# Redesigning an antibody Fv against a bacterial nucleotidyltransferase domain

The target is the polymerase beta nucleotidyltransferase domain-containing protein from a Latescibacteria bacterium.

Target sequence: MFETDVLDRALKARRGQRNRERVALIDHVASALRVCREKYGVREAFIVGSLIFPHRWDHKSDVDVAIGGASNHILDVMKVVEDVVERDVDVIDLDLHMSADRFRKKGMKIYG

Starting binder, heavy chain variable domain (HC) and light chain variable domain (LC), each numbered sequentially from its first residue: VH: QVQLQQSGPELVKPGASVKISCKASGYTFTDNSSSWVKQRPGEGPEWIGRINPDNGKISSTGKFKDKATLTADKSSNTAYIHLSSLTSEDSAVYFCARDRGPFTMAYWGQGTTLTVSS VL: DIQMTQSPASLSASVGEAVTITCRLSENVYVRVAWYQQKQGKSPQLLVYRASTLEEGVPSRFSGSGSGTQFSLKINSLQPEDFGTYYCQHYRNRLYTFGGGTKLEIK

Every structure and every effect described here is computed by a structural model; the predictions are likely to be useful, but none has been checked by experiment.

## 1. Alanine in place of HC Asn52, phenylalanine in place of HC Pro102

I was wondering whether you might tell me if these two mutations, made together on the starting design, make it a weaker binder of the target.

Result: Yes, a much weaker binder, by prediction. The starting design remains the template, meaning the best design so far. In it, HC Asn52 (CDR-H2) only grazes the target's Asp83, while HC Pro102 (CDR-H3) rests against the target's Met78 and Glu82. With both mutations, the model finds no placement it can trust, so the new contacts cannot be read. The bulk of phenylalanine may crowd the spot that proline fills, but the round does not separate the two mutations.

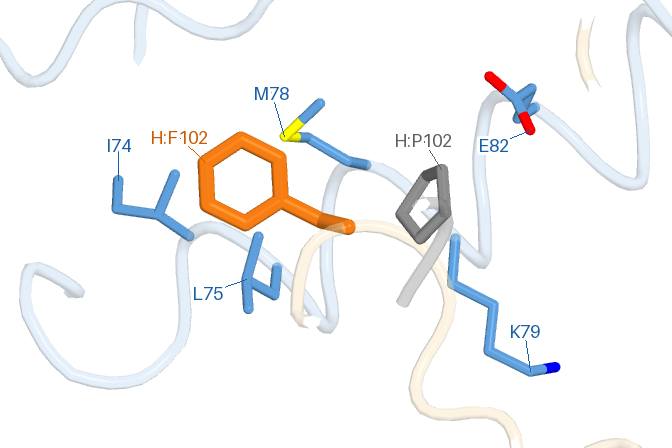
HC Pro102 (gray) and its phenylalanine replacement (orange), laid onto the earlier design's pose, with target residues Ile74, Leu75, Met78, Lys79 and Glu82 in blue. Dashes in these pictures mark polar contacts in a single prediction; only those that persist from model to model count as bonds in the text.

## 2. Tyrosine in place of HC Lys57, asparagine in place of LC Arg32

Tell me whether the variant carrying both mutations gains or loses predicted affinity for the target.

Result: It loses affinity, and the predicted loss is large. The template is unchanged. HC Lys57 (CDR-H2) forms a salt bridge with the target's Glu86, and LC Arg32 (CDR-L1) forms salt bridges with the target's Asp62, Asp88 and Asp90. In the variant the binder's position becomes uncertain. The likely reason is charge: both mutations remove a positive side chain that faces acidic residues. Which loss matters more is not resolved.

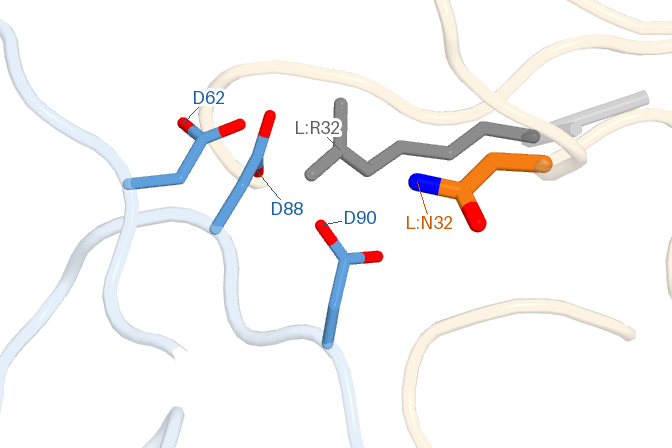
LC Arg32 and its asparagine replacement, laid onto the earlier design's pose, with target residues Asp62, Asp88 and Asp90.

## 3. Serine in place of HC Gly101, threonine in place of LC Tyr30

Suppose someone swapped in both of these mutations. Would that be an upgrade for predicted binding?

Result: No, a steep downgrade is predicted, and the template stands. HC Gly101 (CDR-H3) makes only a passing contact with the target's Lys79, and LC Tyr30 (CDR-L1) lies against the target's Asp90. The variant has no dependable pose to inspect. Threonine offers less surface than tyrosine, and serine adds a side chain where glycine has none. Either could contribute, and this round cannot say which does.

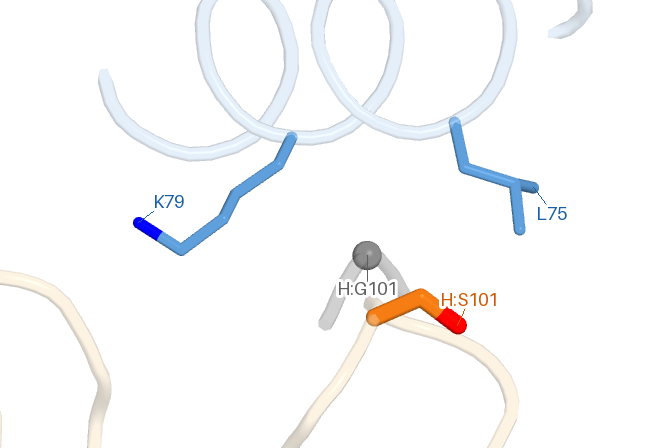
HC Gly101 and its serine replacement, with target residues Leu75 and Lys79.

## 4. Serine in place of HC Asp99, leucine in place of LC Arg92

Does this pair of mutations impair the predicted binding of this binder to the target?

Result: Yes, binding is predicted to be badly impaired, so neither mutation is kept. HC Asp99 (CDR-H3) has no lasting contact with the target. LC Arg92 (CDR-L3) forms salt bridges with the target's Asp62 and Asp88. After the mutations, the model cannot settle how the binder sits. Leucine has no charge with which to answer the two aspartates, which is a plausible cause, though a part played by HC Asp99 cannot be excluded.

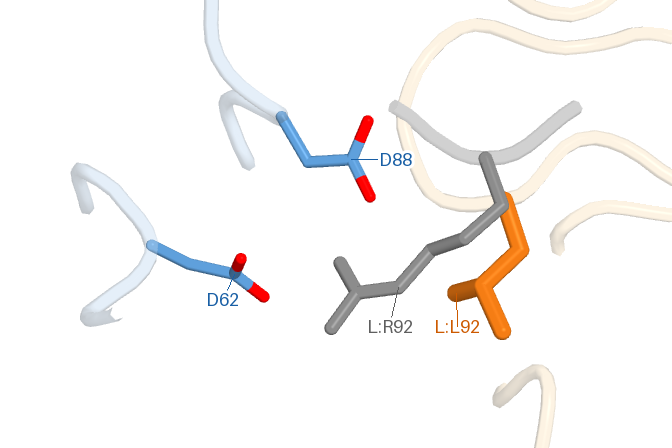
LC Arg92 and its leucine replacement, with target residues Asp62 and Asp88.

## 5. Valine in place of HC Thr104

Would this single mutation hurt the binder's predicted grip on the target?

Result: No, it is predicted to improve it, and valine 104 joins the template. HC Thr104 (CDR-H3) touches the target's Leu75, whereas the valine shows no steady contact of its own. The gains appear nearby: HC Phe103 now lies against Leu75, and the side chain of LC Arg32 hydrogen-bonds to the backbone of the target's Val89. Valine is less polar than threonine, which may suit this greasy neighborhood, but the benefit seems to be indirect.

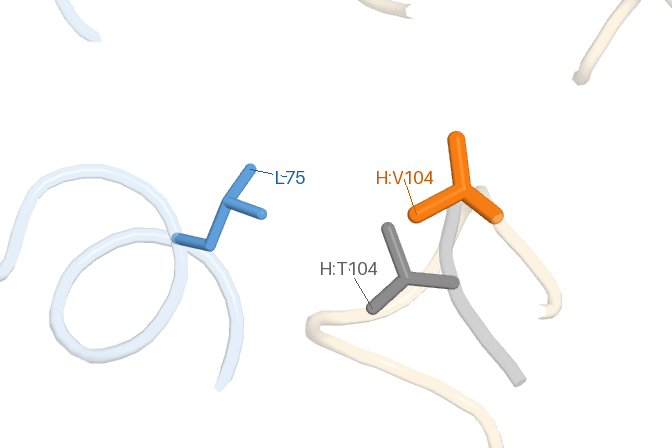
HC Thr104 and its valine replacement, with target residue Leu75.

## 6. Arginine in place of HC Pro102, serine in place of HC Phe103

Following these two mutations, how does the binder compare with the template in its predicted binding to the target?

Result: It is predicted to bind far worse than the template, which carries on unaltered. HC Pro102 covers parts of the target's Met78, Lys79 and Glu82, and HC Phe103, its neighbor in CDR-H3, covers Leu75 and Met78. The variant's pose is too uncertain to show what replaces them. Serine is small and polar, a poor substitute for an aromatic ring against leucine and methionine. The arginine may also do harm, since the two are tested only as a pair.

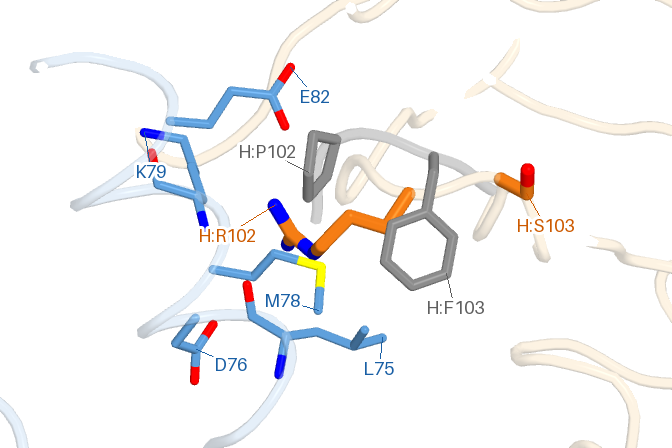
HC Pro102 and Phe103 with their arginine and serine replacements, laid onto the earlier design's pose, with target residues Leu75, Asp76, Met78, Lys79 and Glu82.

## 7. Threonine in place of HC Arg100

I was wondering whether you might tell me if this mutation makes the template a weaker binder of the target.

Result: Yes, a much weaker binder, according to the prediction, and arginine 100 stays. In the current template, the long side chain of HC Arg100 (CDR-H3) lies along the target's Leu75. With threonine, the model loses its hold on where the binder docks. Threonine is shorter and uncharged, so it probably cannot cover the same surface. As the only mutation in the round, it accounts for the whole predicted drop.

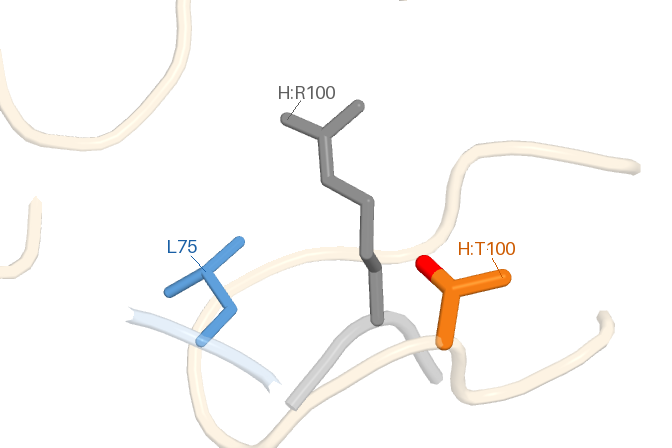
HC Arg100 and its threonine replacement, with target residue Leu75.

## 8. Asparagine in place of HC Asp31

Tell me whether this variant gains or loses predicted affinity for the target.

Result: It loses affinity, again by a large predicted margin, and the template keeps its aspartate. HC Asp31 (CDR-H1) has only a slight contact with the target's Lys79. Asparagine is almost the same size but lacks the negative charge, which could matter near a lysine. Even so, so slight a contact does not really explain so large a fall, and the variant's unreliable pose offers no further clue.

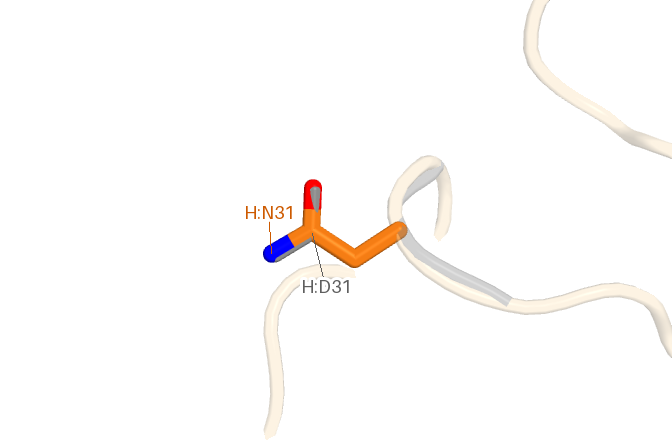
HC Asp31 and its asparagine replacement, laid onto the earlier design's pose, with no target residue close enough to be drawn.

## 9. Lysine in place of LC Tyr49

Suppose someone swapped in this mutation. Would that be an upgrade for predicted binding?

Result: No, it is predicted to be a severe downgrade, and the tyrosine remains in the template. LC Tyr49 is a framework residue, outside the CDRs, yet it rests on the target's Leu75. Once lysine replaces it, no convincing docked arrangement emerges. The probable reason is that a charged, flexible chain is a poor partner for leucine, where an aromatic ring offers a broad nonpolar face.

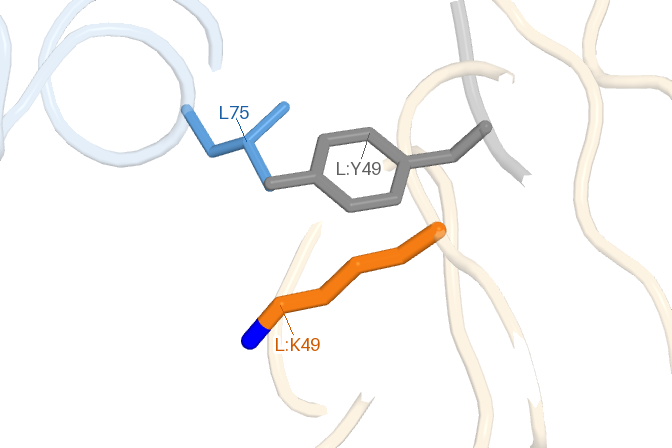
LC Tyr49 and its lysine replacement, with target residue Leu75.

## 10. Glycine in place of HC Asn32, aspartate in place of HC Asn52

Does this pair of mutations impair the predicted binding of this binder to the target?

Result: No, it is predicted to improve binding, and both mutations enter the template. Position 32 (CDR-H1) stays at the edge of the target's Lys79 with either residue. Position 52 (CDR-H2) changes more: asparagine merely brushes the target's Asp83, while aspartate forms a salt bridge with Lys79, despite lying close to the like charge of Asp83. LC Arg32 and LC Tyr91 also come to rest on Met78, though LC Arg32 gives up its hydrogen bond to the Val89 backbone. The new salt bridge is the clearest candidate for the gain, but the glycine's share is unknown.

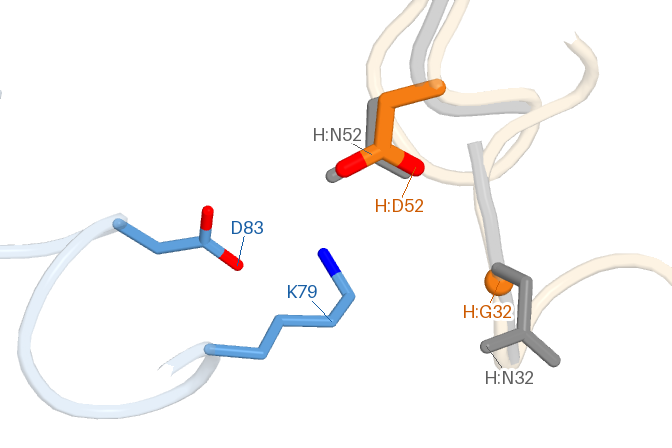
HC Asn32 and Asn52 with their glycine and aspartate replacements, with target residues Lys79 and Asp83.

## 11. Arginine in place of HC Gly101, lysine in place of LC Arg92

Would this double variant hurt the binder's predicted grip on the target?

Result: Yes, it is predicted to weaken binding greatly, and the template is left alone. This time the new contacts can be read. The lysine at LC 92 keeps the salt bridge with the target's Asp88 and adds one with Asp62. The arginine at HC 101 reaches Leu75, which the glycine only skims. Elsewhere, HC Lys57 loses its salt bridge with Glu86, and HC Arg100 leaves Leu75. A large side chain in place of glycine may force these shifts, although the lysine is not cleared.

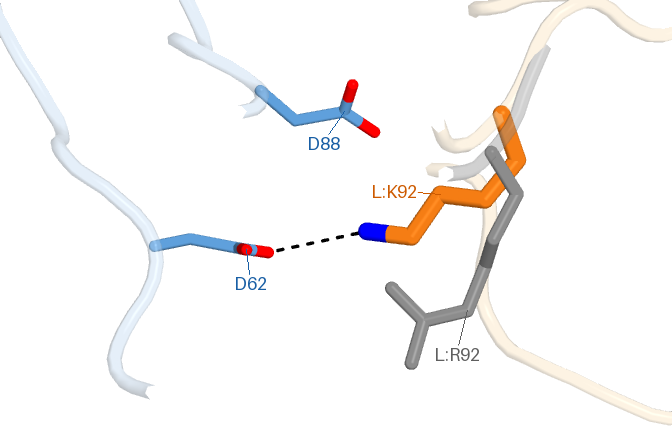
LC Arg92 and its lysine replacement, with target residues Asp62 and Asp88.

## 12. Isoleucine in place of HC Phe103

Following this mutation, how does the binder compare with the template in its predicted binding to the target?

Result: It is predicted to bind worse than the template, though without the collapse seen in some other rounds, and phenylalanine stays. Isoleucine still touches the target's Leu75 and Met78, just as the phenylalanine does. The losses are on the light chain: LC Arg32 and LC Tyr91 come away from Met78, and LC Arg50 comes away from Ile74. Isoleucine is greasy but not aromatic, so it may support the surrounding contacts less well.

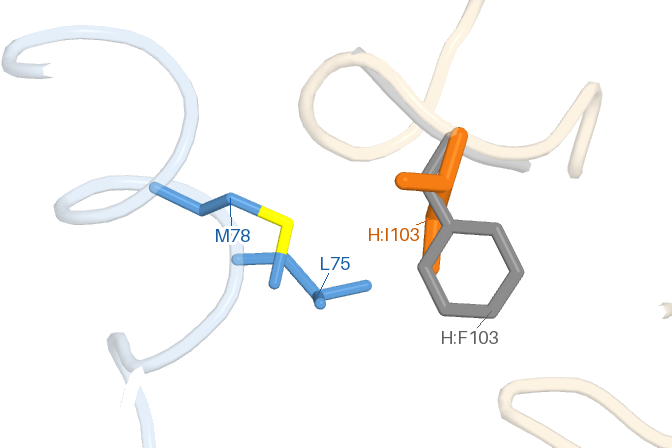
HC Phe103 and its isoleucine replacement, with target residues Leu75 and Met78.

## 13. Tryptophan in place of LC Tyr91, aspartate in place of LC Arg94

I was wondering whether you might tell me if these two mutations together make the template a weaker binder of the target.

Result: Yes, far weaker, the model predicts, and neither is adopted. Both positions are in CDR-L3. LC Tyr91 lies on the target's Met78 and Glu82 and hydrogen-bonds to Glu82. LC Arg94 lies along Glu82, Glu86 and Arg87, and its side chain hydrogen-bonds to the backbone of Glu86. The variant yields no trustworthy pose. Aspartate brings a negative charge among acidic target residues, a likely source of repulsion, but the tryptophan's effect is not isolated.

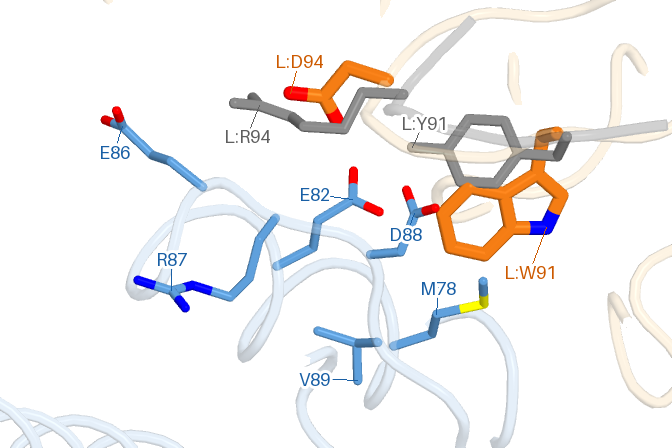
LC Tyr91 and Arg94 with their tryptophan and aspartate replacements, laid onto the earlier design's pose, with target residues Met78, Glu82, Glu86, Arg87, Asp88 and Val89.

## 14. Asparagine in place of HC Gly101

Tell me whether this variant gains or loses predicted affinity for the target.

Result: It loses a great deal of predicted affinity, and glycine stays in the template. HC Gly101 just meets the target's Leu75 and Lys79. Asparagine leaves the binder without a well-defined position. Here the mutation stands alone, so the predicted loss belongs to position 101 itself. The likeliest reading is that this tight stretch of CDR-H3 has no room for a side chain.

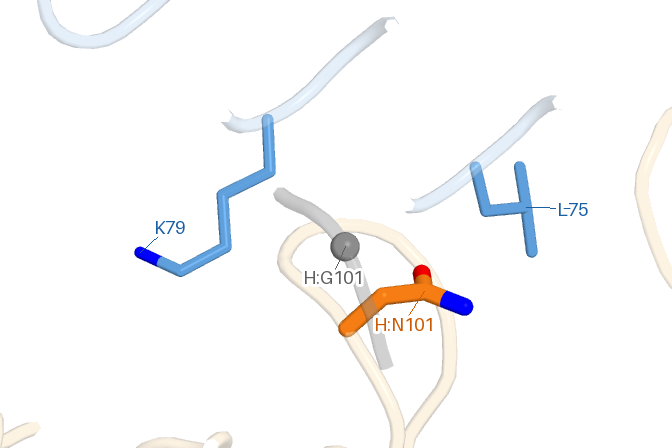
HC Gly101 and its asparagine replacement, with target residues Leu75 and Lys79.

## 15. Tyrosine in place of HC Ser33

Suppose someone swapped in this mutation. Would that be an upgrade for predicted binding?

Result: Yes, a predicted upgrade, and tyrosine 33 joins the template. HC Ser33 (CDR-H1) has only a faint contact with the target's Lys79. Tyrosine lies against Lys79 and hydrogen-bonds to Asp83. In addition, HC Arg50 gains a salt bridge with Glu82, and HC Val104 now meets Leu75. Some contacts go: HC Arg100 leaves Leu75, and LC Arg94 leaves Arg87. Tyrosine's size and its polar hydroxyl probably let it use a surface that serine is too small to cover.

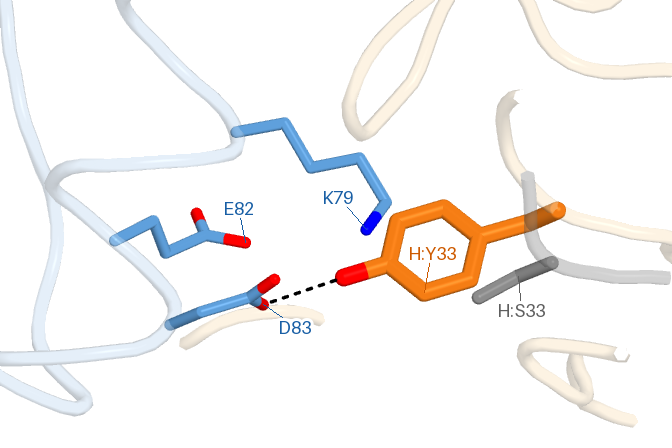
HC Ser33 and its tyrosine replacement, with target residues Lys79, Glu82 and Asp83.

## 16. Lysine in place of LC Arg94

Does this mutation impair the predicted binding of this binder to the target?

Result: No, binding is predicted to be left about intact, and with no gain to keep, arginine stays in the template. Lysine still lies against the target's Glu82, but it loses contact with Glu86, including the side chain's hydrogen bond to that residue's backbone. The hydrogen bond from the binder's own backbone at this position to Asp88 also goes. Retaining the positive charge near acidic residues may be enough to offset these losses.

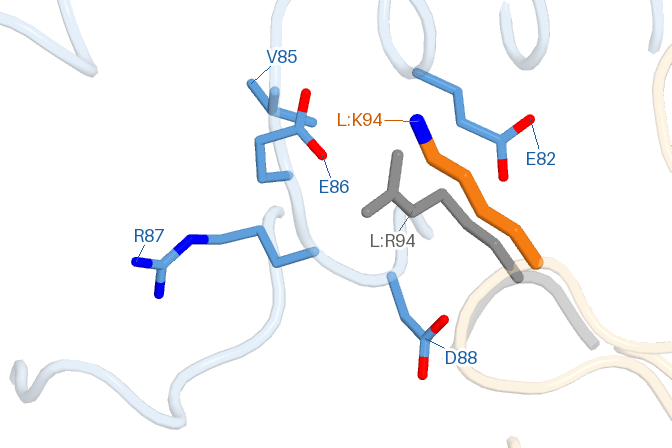
LC Arg94 and its lysine replacement, with target residues Glu82, Val85, Glu86, Arg87 and Asp88.

## 17. Serine in place of HC Tyr33, leucine in place of HC Arg100

Would this double variant hurt the binder's predicted grip on the target?

Result: Yes, it is predicted to weaken binding severely, and the template stands. The serine gives up the contact with the target's Lys79 and the hydrogen bond to Asp83. HC Arg100 has only a light contact with Leu75 to lose. Again the docking is too uncertain to interpret. Serine at 33 with arginine at 100 is simply the earlier template, which docks credibly, so the leucine probably carries much of the damage. The slight contact at position 100 does not explain why.

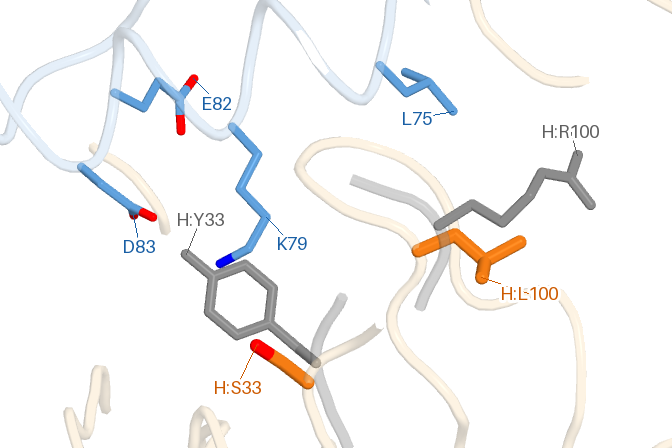
HC Tyr33 and Arg100 with their serine and leucine replacements, with target residues Leu75, Lys79, Glu82 and Asp83.

## The best design and what this target wants

The best design is the template after round 15. It differs from the start by four heavy-chain mutations: glycine at 32, tyrosine at 33, aspartate at 52 and valine at 104. Its predicted binding is far better than that of the starting design.

Best design: VH: QVQLQQSGPELVKPGASVKISCKASGYTFTDGYSSWVKQRPGEGPEWIGRIDPDNGKISSTGKFKDKATLTADKSSNTAYIHLSSLTSEDSAVYFCARDRGPFVMAYWGQGTTLTVSS VL: DIQMTQSPASLSASVGEAVTITCRLSENVYVRVAWYQQKQGKSPQLLVYRASTLEEGVPSRFSGSGSGTQFSLKINSLQPEDFGTYYCQHYRNRLYTFGGGTKLEIK

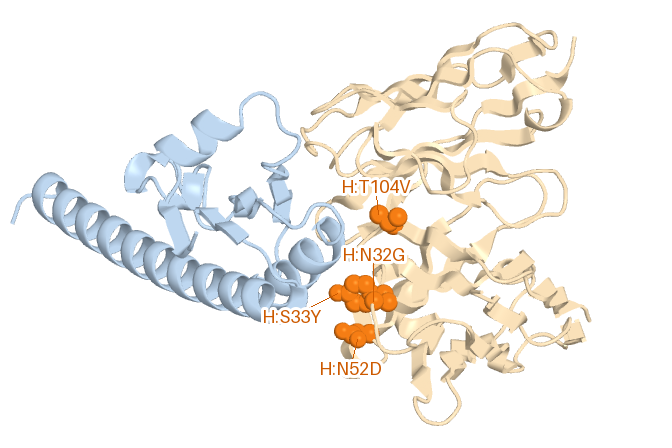
The whole final complex, with the target in pale blue, the binder in pale orange, and the side chains that differ from the start shown as orange spheres.

What does this target want from a binder? The predictions favor matching its charges around a small greasy patch. Target residues Leu75 and Met78 call for nonpolar or aromatic cover. HC Phe103 serves best as phenylalanine, with isoleucine a weaker stand-in, and LC Tyr49 should not become lysine. HC Val104 is better than threonine. HC Pro102 is best left alone, although its replacements are tested only alongside other mutations.

The acidic residues around this patch, Asp62, Glu82, Glu86, Asp88 and Asp90, favor positive side chains. At LC 94, arginine and lysine are predicted to be equivalent, while aspartate fails in company with another mutation. LC Arg32, LC Arg92 and HC Lys57 appear to do similar work, but no round tests any of them alone.

The target's Lys79 and Asp83 favor tyrosine at HC 33. Aspartate at HC 52 offers Lys79 a salt bridge, though its benefit is not separated from that of glycine at HC 32.

The predictions also warn against disturbing three HC positions whose direct contacts look modest. Gly101 tolerates none of the side chains tried, with asparagine the clearest case. Arg100 should not become threonine, nor, probably, leucine. Asp31 should keep its charge, for reasons the contacts do not fully show.